# A minibinder against a Chromobacterium DUF1842 domain-containing protein

Target sequence: MTIDRDQKSGLFIVSYNVNKPGQAGGLNLRLDLTVYTPSRHITGRATITHATLQPLVFEHPIQGRYEEQGRDIELHLVGAPRLHEQHAQNQAHAAGHALLEQFFFDGQLKDGWQAGNNSKARYAFFQNQQWHEQLGQEVRLADEINNAIKALNLR

Starting binder: SEEEEEERKLEEQKDEMDDLLDDFEEMLDDDDPIGKDIKKLAEKLRKADFKSAKDVQIIMQLIMDAVNEWVFDLKNQ

Modelled complex:
């Protein structure tokens, strides 16, 4: 029995950094996620920064789902309306997909939520009237929040 | 000092998070499975060893978004 089993039930929080190692001047995507396992539903936030001085490039709330594939997690996220933008959500519904989907993420987490070696993803975000796509990204746990919560669970 | 100010801000954010978690726990019915899971997560968050106020702010926003998106939507379906 693994010591992680209680960490994967019910409602939990997990964060990831998503980037392409060795690419100077590239982007880092930070995912901060709340996961509800009975429904496999996810909410969260995506934050994209430049790697060098880390100025903010893009920020958006997100939502989505996951599926289990053996030991792996398939993660599918899209942009979600902000809490204060319910009226804009209604207008976006009438106008089609452009305002509802300002962000896409598809990834595979190897060996579960710990995002083991070879965890890969692609994502895109809408900015400056065009989509910007990032392929071949690596996914790794973001240690700050995960360590704060995980250390308490292991004590 | 800068270190003392950062610690003060962290404790202020933890107090705000505790208040937020209390509010959500009051809103949720004990018979609701999501309610039980939110209370379990709240217990862990109150005991977590956060290092910065920014991390606490991220957690607060995540919990608000989750409660808004699926607790209210699921109950209204």

All structures and binding effects here are model predictions, not experimental findings.

## The binder against the target's strands

The first mutant combined I38A, D55N and L62F, and its predicted binding was far worse than that of the starting design. Binder I38, in helix 2, had rested on target L11. In helix 3, D55 had touched target I145, and L62 had lain over target I13, D32 and G44. The mutant could not be placed reliably on the target. Lost bulk at 38 or crowding at 62 may have been responsible, but the changes could not be separated.

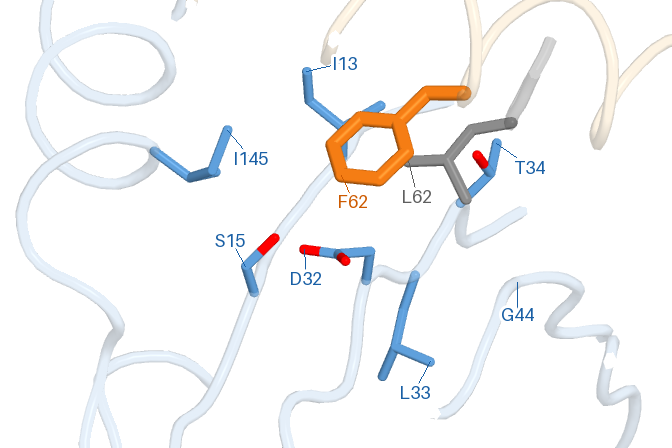
L62F near target I13, D32 and G44, with the old side chain gray, the new one orange and target residues blue. Throughout, dashed lines are the polar contacts of just the one model drawn; the discussion ignores those that don't recur across predictions.

Next the binder was modified by A66V alone, and its predicted affinity rose. Both side chains at this helix 3 position touched target T34, where valine's extra methyl groups probably filled the space better. Binder D49 also gained a backbone hydrogen bond with target A148, and binder E69 traded contact with target T43 for a hydrogen bond to H41. A66V was carried forward.

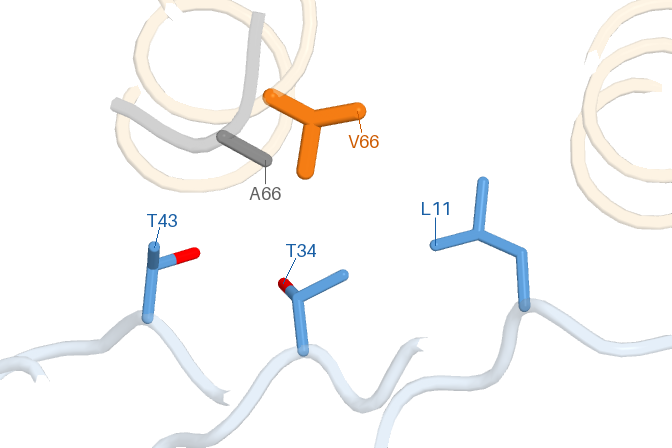
A66V beside target L11, T34 and T43.

## The end of helix 2 and the loop

L45Y, A48M and E69D together were predicted to be strongly affinity-reducing. Binder L45 in helix 2 had contacted target I13 and I149, while A48 in the following loop had sat against A148 and I149. No dependable binding arrangement emerged. The larger side chains may have overfilled this hydrophobic patch, and the shorter aspartate may have missed target H41.

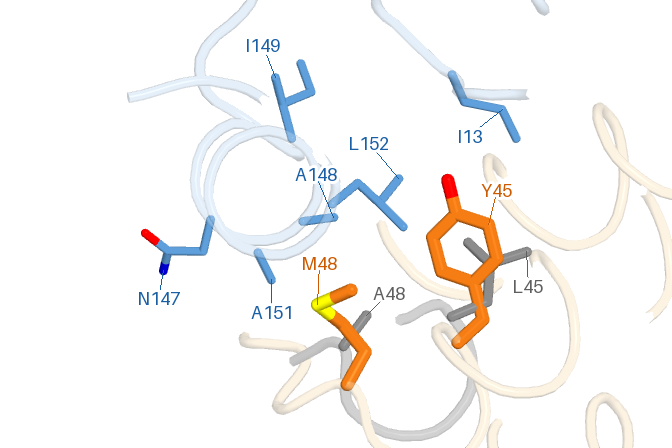
L45Y and A48M near target I13, A148, I149 and L152.

With K47E, predicted binding was about equal to that of the best design so far. Neither side chain at this helix 2 position kept a lasting contact with the target in this comparison, which probably explained why reversing the charge mattered so little. K47 was retained.

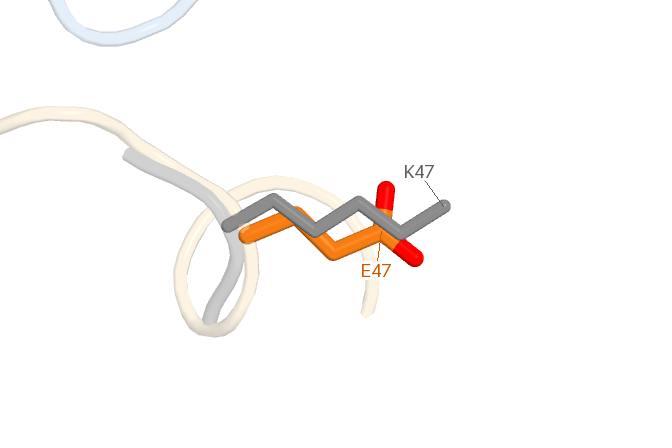
K47E, with no target residue close enough to be drawn.

## Helix 3 and the region around target H41

The next mutant carried I34M, E69Y and L74K, and its predicted affinity increased. At binder position 34 in helix 2, methionine kept isoleucine's contact with target Y36 and added a backbone hydrogen bond to it. Binder Y69 gave up glutamate's hydrogen bond to target H41 but still lay against it, a reasonable pairing of two rings. Position 74 in helix 3 stayed off the interface, and binder D37 lost contact with target G10. All three changes were kept, though none could be credited individually.

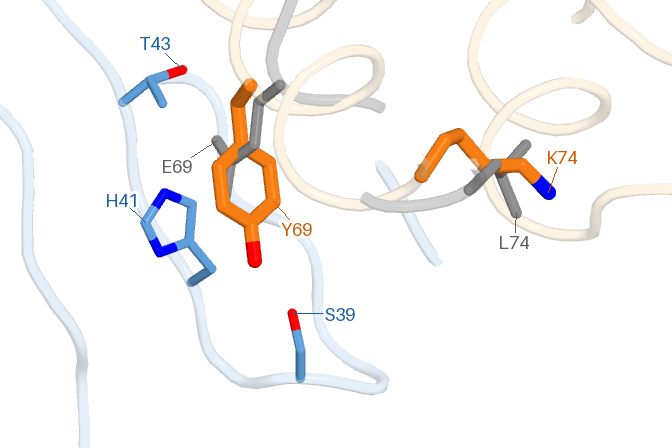
E69Y and L74K, shown with target S39, H41 and T43.

L62T was predicted to be sharply affinity-reducing. The binder's leucine had spanned target I13, D32 and G44, whereas threonine reached only I13. Glycine leaves a strand's surface exposed, and leucine probably covered it in a way that a short, polar side chain could not. L62 stayed.

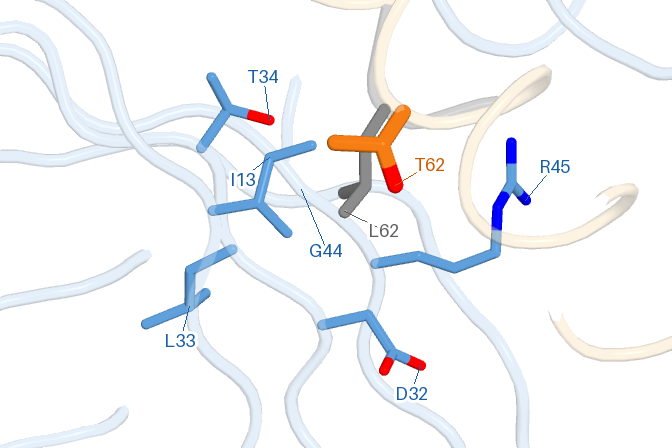
L62T over target I13, D32 and G44.

For K47M, I58N and N68M, the modelled interaction was far poorer than that of the best design so far, and the mutant was dropped. In that design, binder K47 touched target L152, while in helix 3, I58 met D32 and I145 and N68 met L83. None of the replacements held a contact. Putting a polar amide beside target I145 was a plausible cost, although the other losses may have contributed.

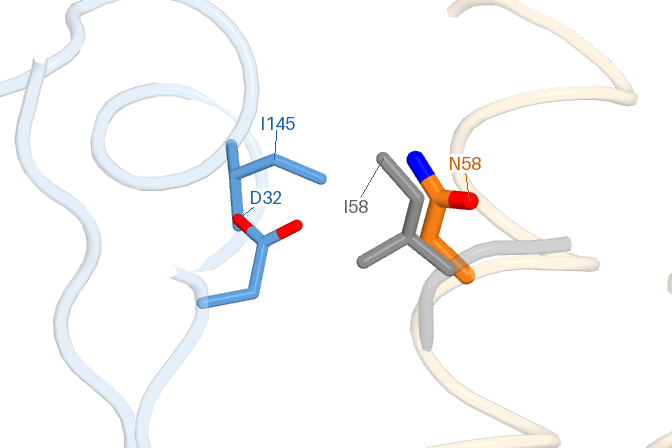
I58N near target D32 and I145.

When the binder received I38R, Q61W and Y69H, its predicted affinity fell. Binder R38 only grazed target L11, a hydrophobic partner ill suited to a charged group, though binder F24 now touched that leucine. In helix 3, W61 lay on target R45 as glutamine had, and H69 contacted T43 in place of H41. Either the looser fit at L11 or the departure from H41 could have mattered. Nothing was kept.

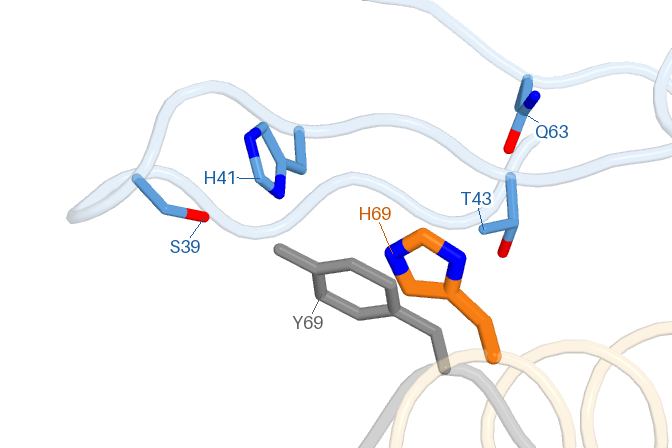
Y69H among target S39, H41 and T43.

## The loop and its neighbouring helices

The combination of M34F, A48F and F50Y was predicted to weaken binding greatly and was discarded. Binder F34 preserved both the packing and the backbone hydrogen bond with target Y36, so the visible differences lay in the loop. There, F48 touched target A148 and L152 instead of I149, and Y50 lost phenylalanine's contact with A148. The added bulk may have kept the loop from settling against the target's helix.

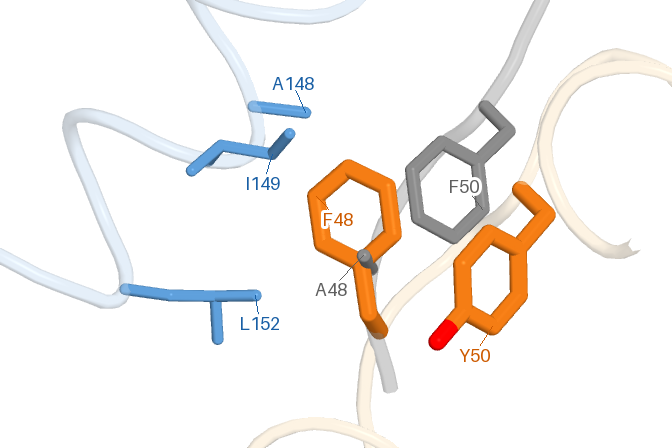
A48F and F50Y beside target A148, I149 and L152.

With M34Q and F72Y, predicted binding was much worse than for the best design so far. Binder Q34 still touched target Y36 but lacked the backbone hydrogen bond, and position 72 in helix 3 had no stable contact either way. Binder D37 regained target G10, while A48 lost I149 and I59 lost I145. Polar glutamine may have seated less well than methionine on the aromatic ring, though that did not explain the distant losses. Both changes were dropped.

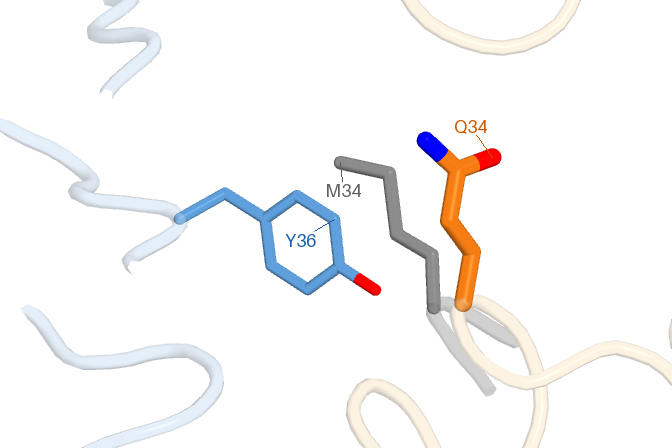
M34Q next to target Y36.

F50G and I59Y were then introduced, and predicted affinity dropped steeply. Glycine removed the binder's contact with target A148. In helix 3, I59 had bridged target I13 and I145, but tyrosine reached only I13. Binder A48 also lost I149, and D55 and I58 lost I145. This suggested that the binder had loosened from the target's helix, perhaps through a more flexible loop or an oversized ring. Neither change was retained.

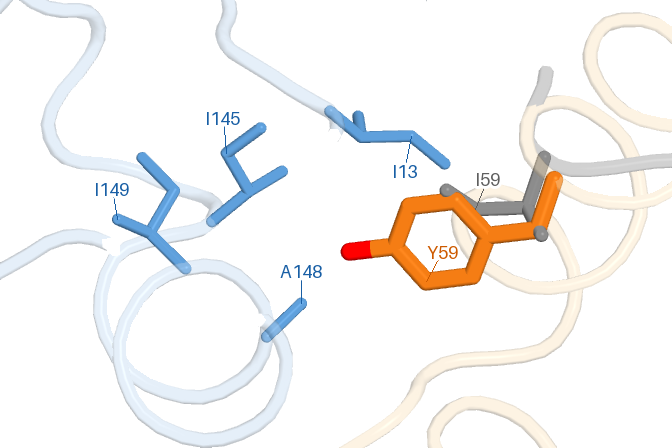
I59Y near target I13, I145, A148 and I149.

L41A, Q61R and F72V made a mutant predicted to be strongly affinity-reducing, and it was set aside. Binder L41 in helix 2 had covered target L11 and I13, while alanine only brushed L11 and L152. Binder R61 still lay on target R45 but brought two positive charges together, and position 72 remained out of contact. Binder I38, A48 and I58 lost target L11, I149 and D32, respectively. A hydrophobic gap and charge repulsion were both plausible causes.

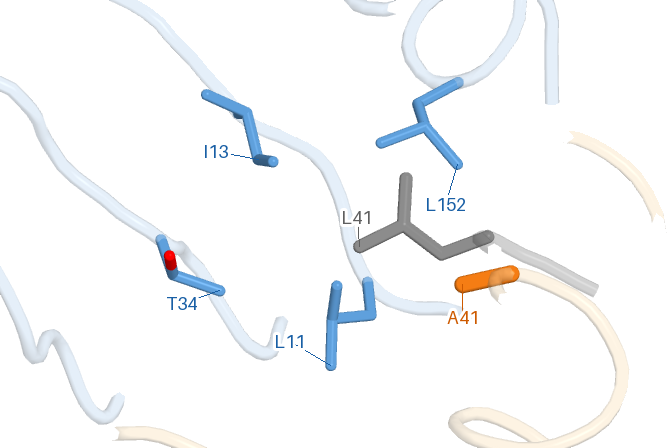
L41A facing target L11, I13 and L152.

## Binder position 66 and target T34

For V66M with F72E, predicted binding was better than that of the best design so far. Binder V66 had touched only target T34, whereas the long, flexible methionine also reached V35, Y36, H41, I42 and T43. E72, like phenylalanine, stayed clear of the target. Nearby contacts shifted: binder I58 exchanged target I145 for R45, L62 exchanged I13 for L33, and Q61 lost R45. Binder D37 regained G10. Both changes were carried forward, with their separate effects unresolved.

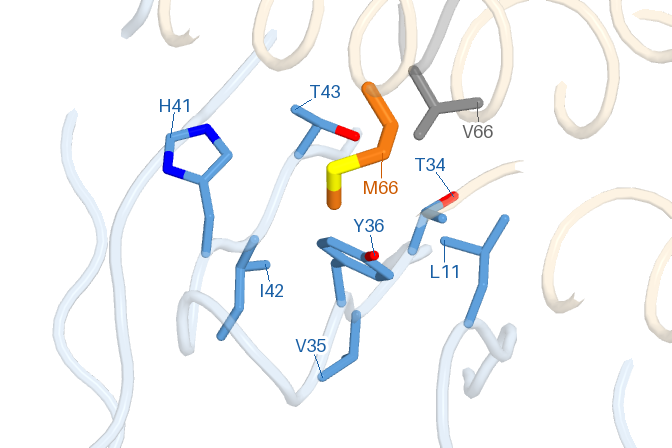
V66M among target T34, Y36, H41 and T43.

The binder was next altered by K39R and M66V, and its predicted affinity held roughly steady, so neither was adopted. Position 39 in helix 2 made no lasting contact. Binder V66 again touched only target T34, and L62 lost L33 and a backbone hydrogen bond to T43. In return, binder L62 recovered I13, I58 moved from R45 back to I145, and D65 formed a salt bridge with R45. Methionine's wider reach therefore seemed dispensable, and F72E may have contributed to the preceding gain.

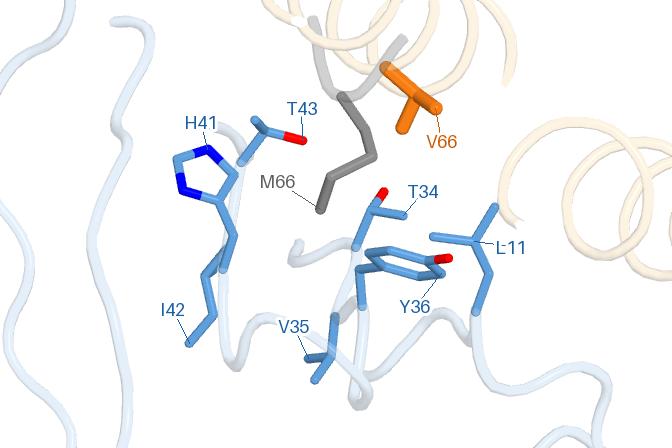
M66V near target T34, Y36, H41 and T43.

## Helix 2 near target Y36

D37L, I59L and I63L were together predicted to reduce affinity greatly and were not kept. Binder L37 added target L11 to aspartate's contacts with G10 and Y36, and L59 retained I13 and I145. However, L63 in helix 3 lost isoleucine's contact with target I13. Binder M34 lost its backbone hydrogen bond to Y36, I58 lost R45 and M66 lost V35. The precise shape of the side chains apparently mattered more than added hydrophobicity.

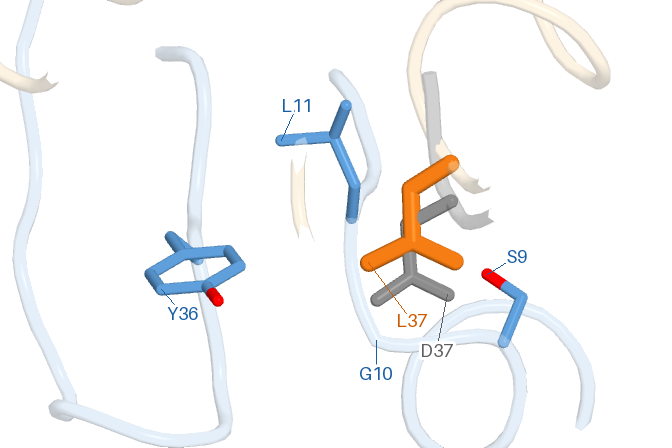
D37L beside target G10, L11 and Y36.

With G35A, predicted binding was far worse than that of the best design so far, so glycine stayed. Neither residue held a target contact, yet the binder shifted position. Binder M34 lost its backbone hydrogen bond to target Y36, L45 lost I149 and I58 lost R45. New contacts of binder I58 with I145, Q61 with R45 and L62 with I13 evidently did not compensate. Glycine may have allowed a backbone shape or tight internal packing that a methyl group disturbed.

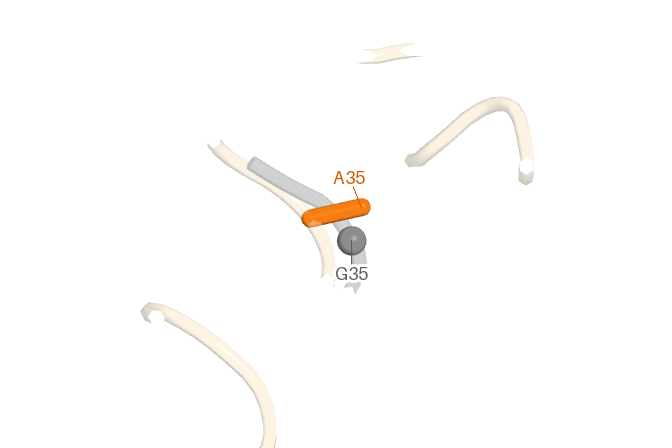
G35A, with no target residue near enough to be drawn.

## The whole interface

The best design overall came from the V66M and F72E mutant. It differed from the start by I34M, A66M, E69Y, F72E and L74K, and was predicted to bind far better, with a confidently modelled interface.

Final binder: SEEEEEERKLEEQKDEMDDLLDDFEEMLDDDDPMGKDIKKLAEKLRKADFKSAKDVQIIMQLIMDMVNYWVEDKKNQ

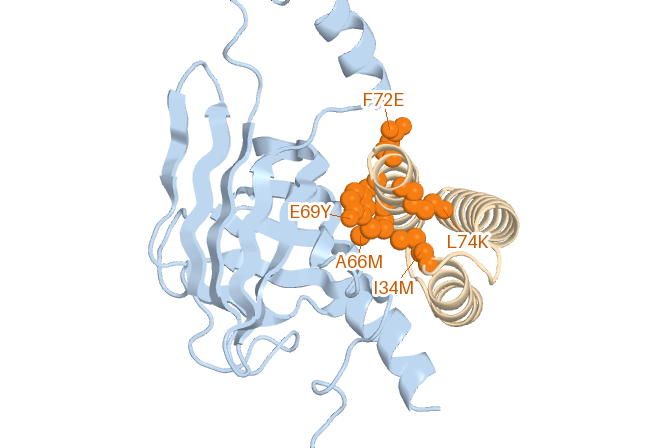
The final complex, with the target pale blue, the binder pale orange and side chains differing from the start as orange spheres.

The predictions favored well-fitted hydrophobic side chains on the target's strands and adjoining helix. Binder I38 and L41 covered target L11, while L41, L45, I59 and I63 gathered around I13. Binder L45, a small A48, F50 and I59 met the helix at I145, A148 and I149. Single changes gave the clearest evidence, favoring leucine over threonine at binder position 62 above target G44, valine over alanine at 66 against T34, and glycine over alanine at 35. Methionine also served at 66. Binder M34 on target Y36 and Y69 on H41 were supported only in combination.

The predictions argued against shrinking the hydrophobic contacts or making them polar, crowding the loop, and placing a positive charge beside target R45, although most of that evidence came from combined changes. Charged residues were tolerated at binder positions 39, 47, 72 and 74, but position 35 showed that a residue without target contacts was not always safe to change.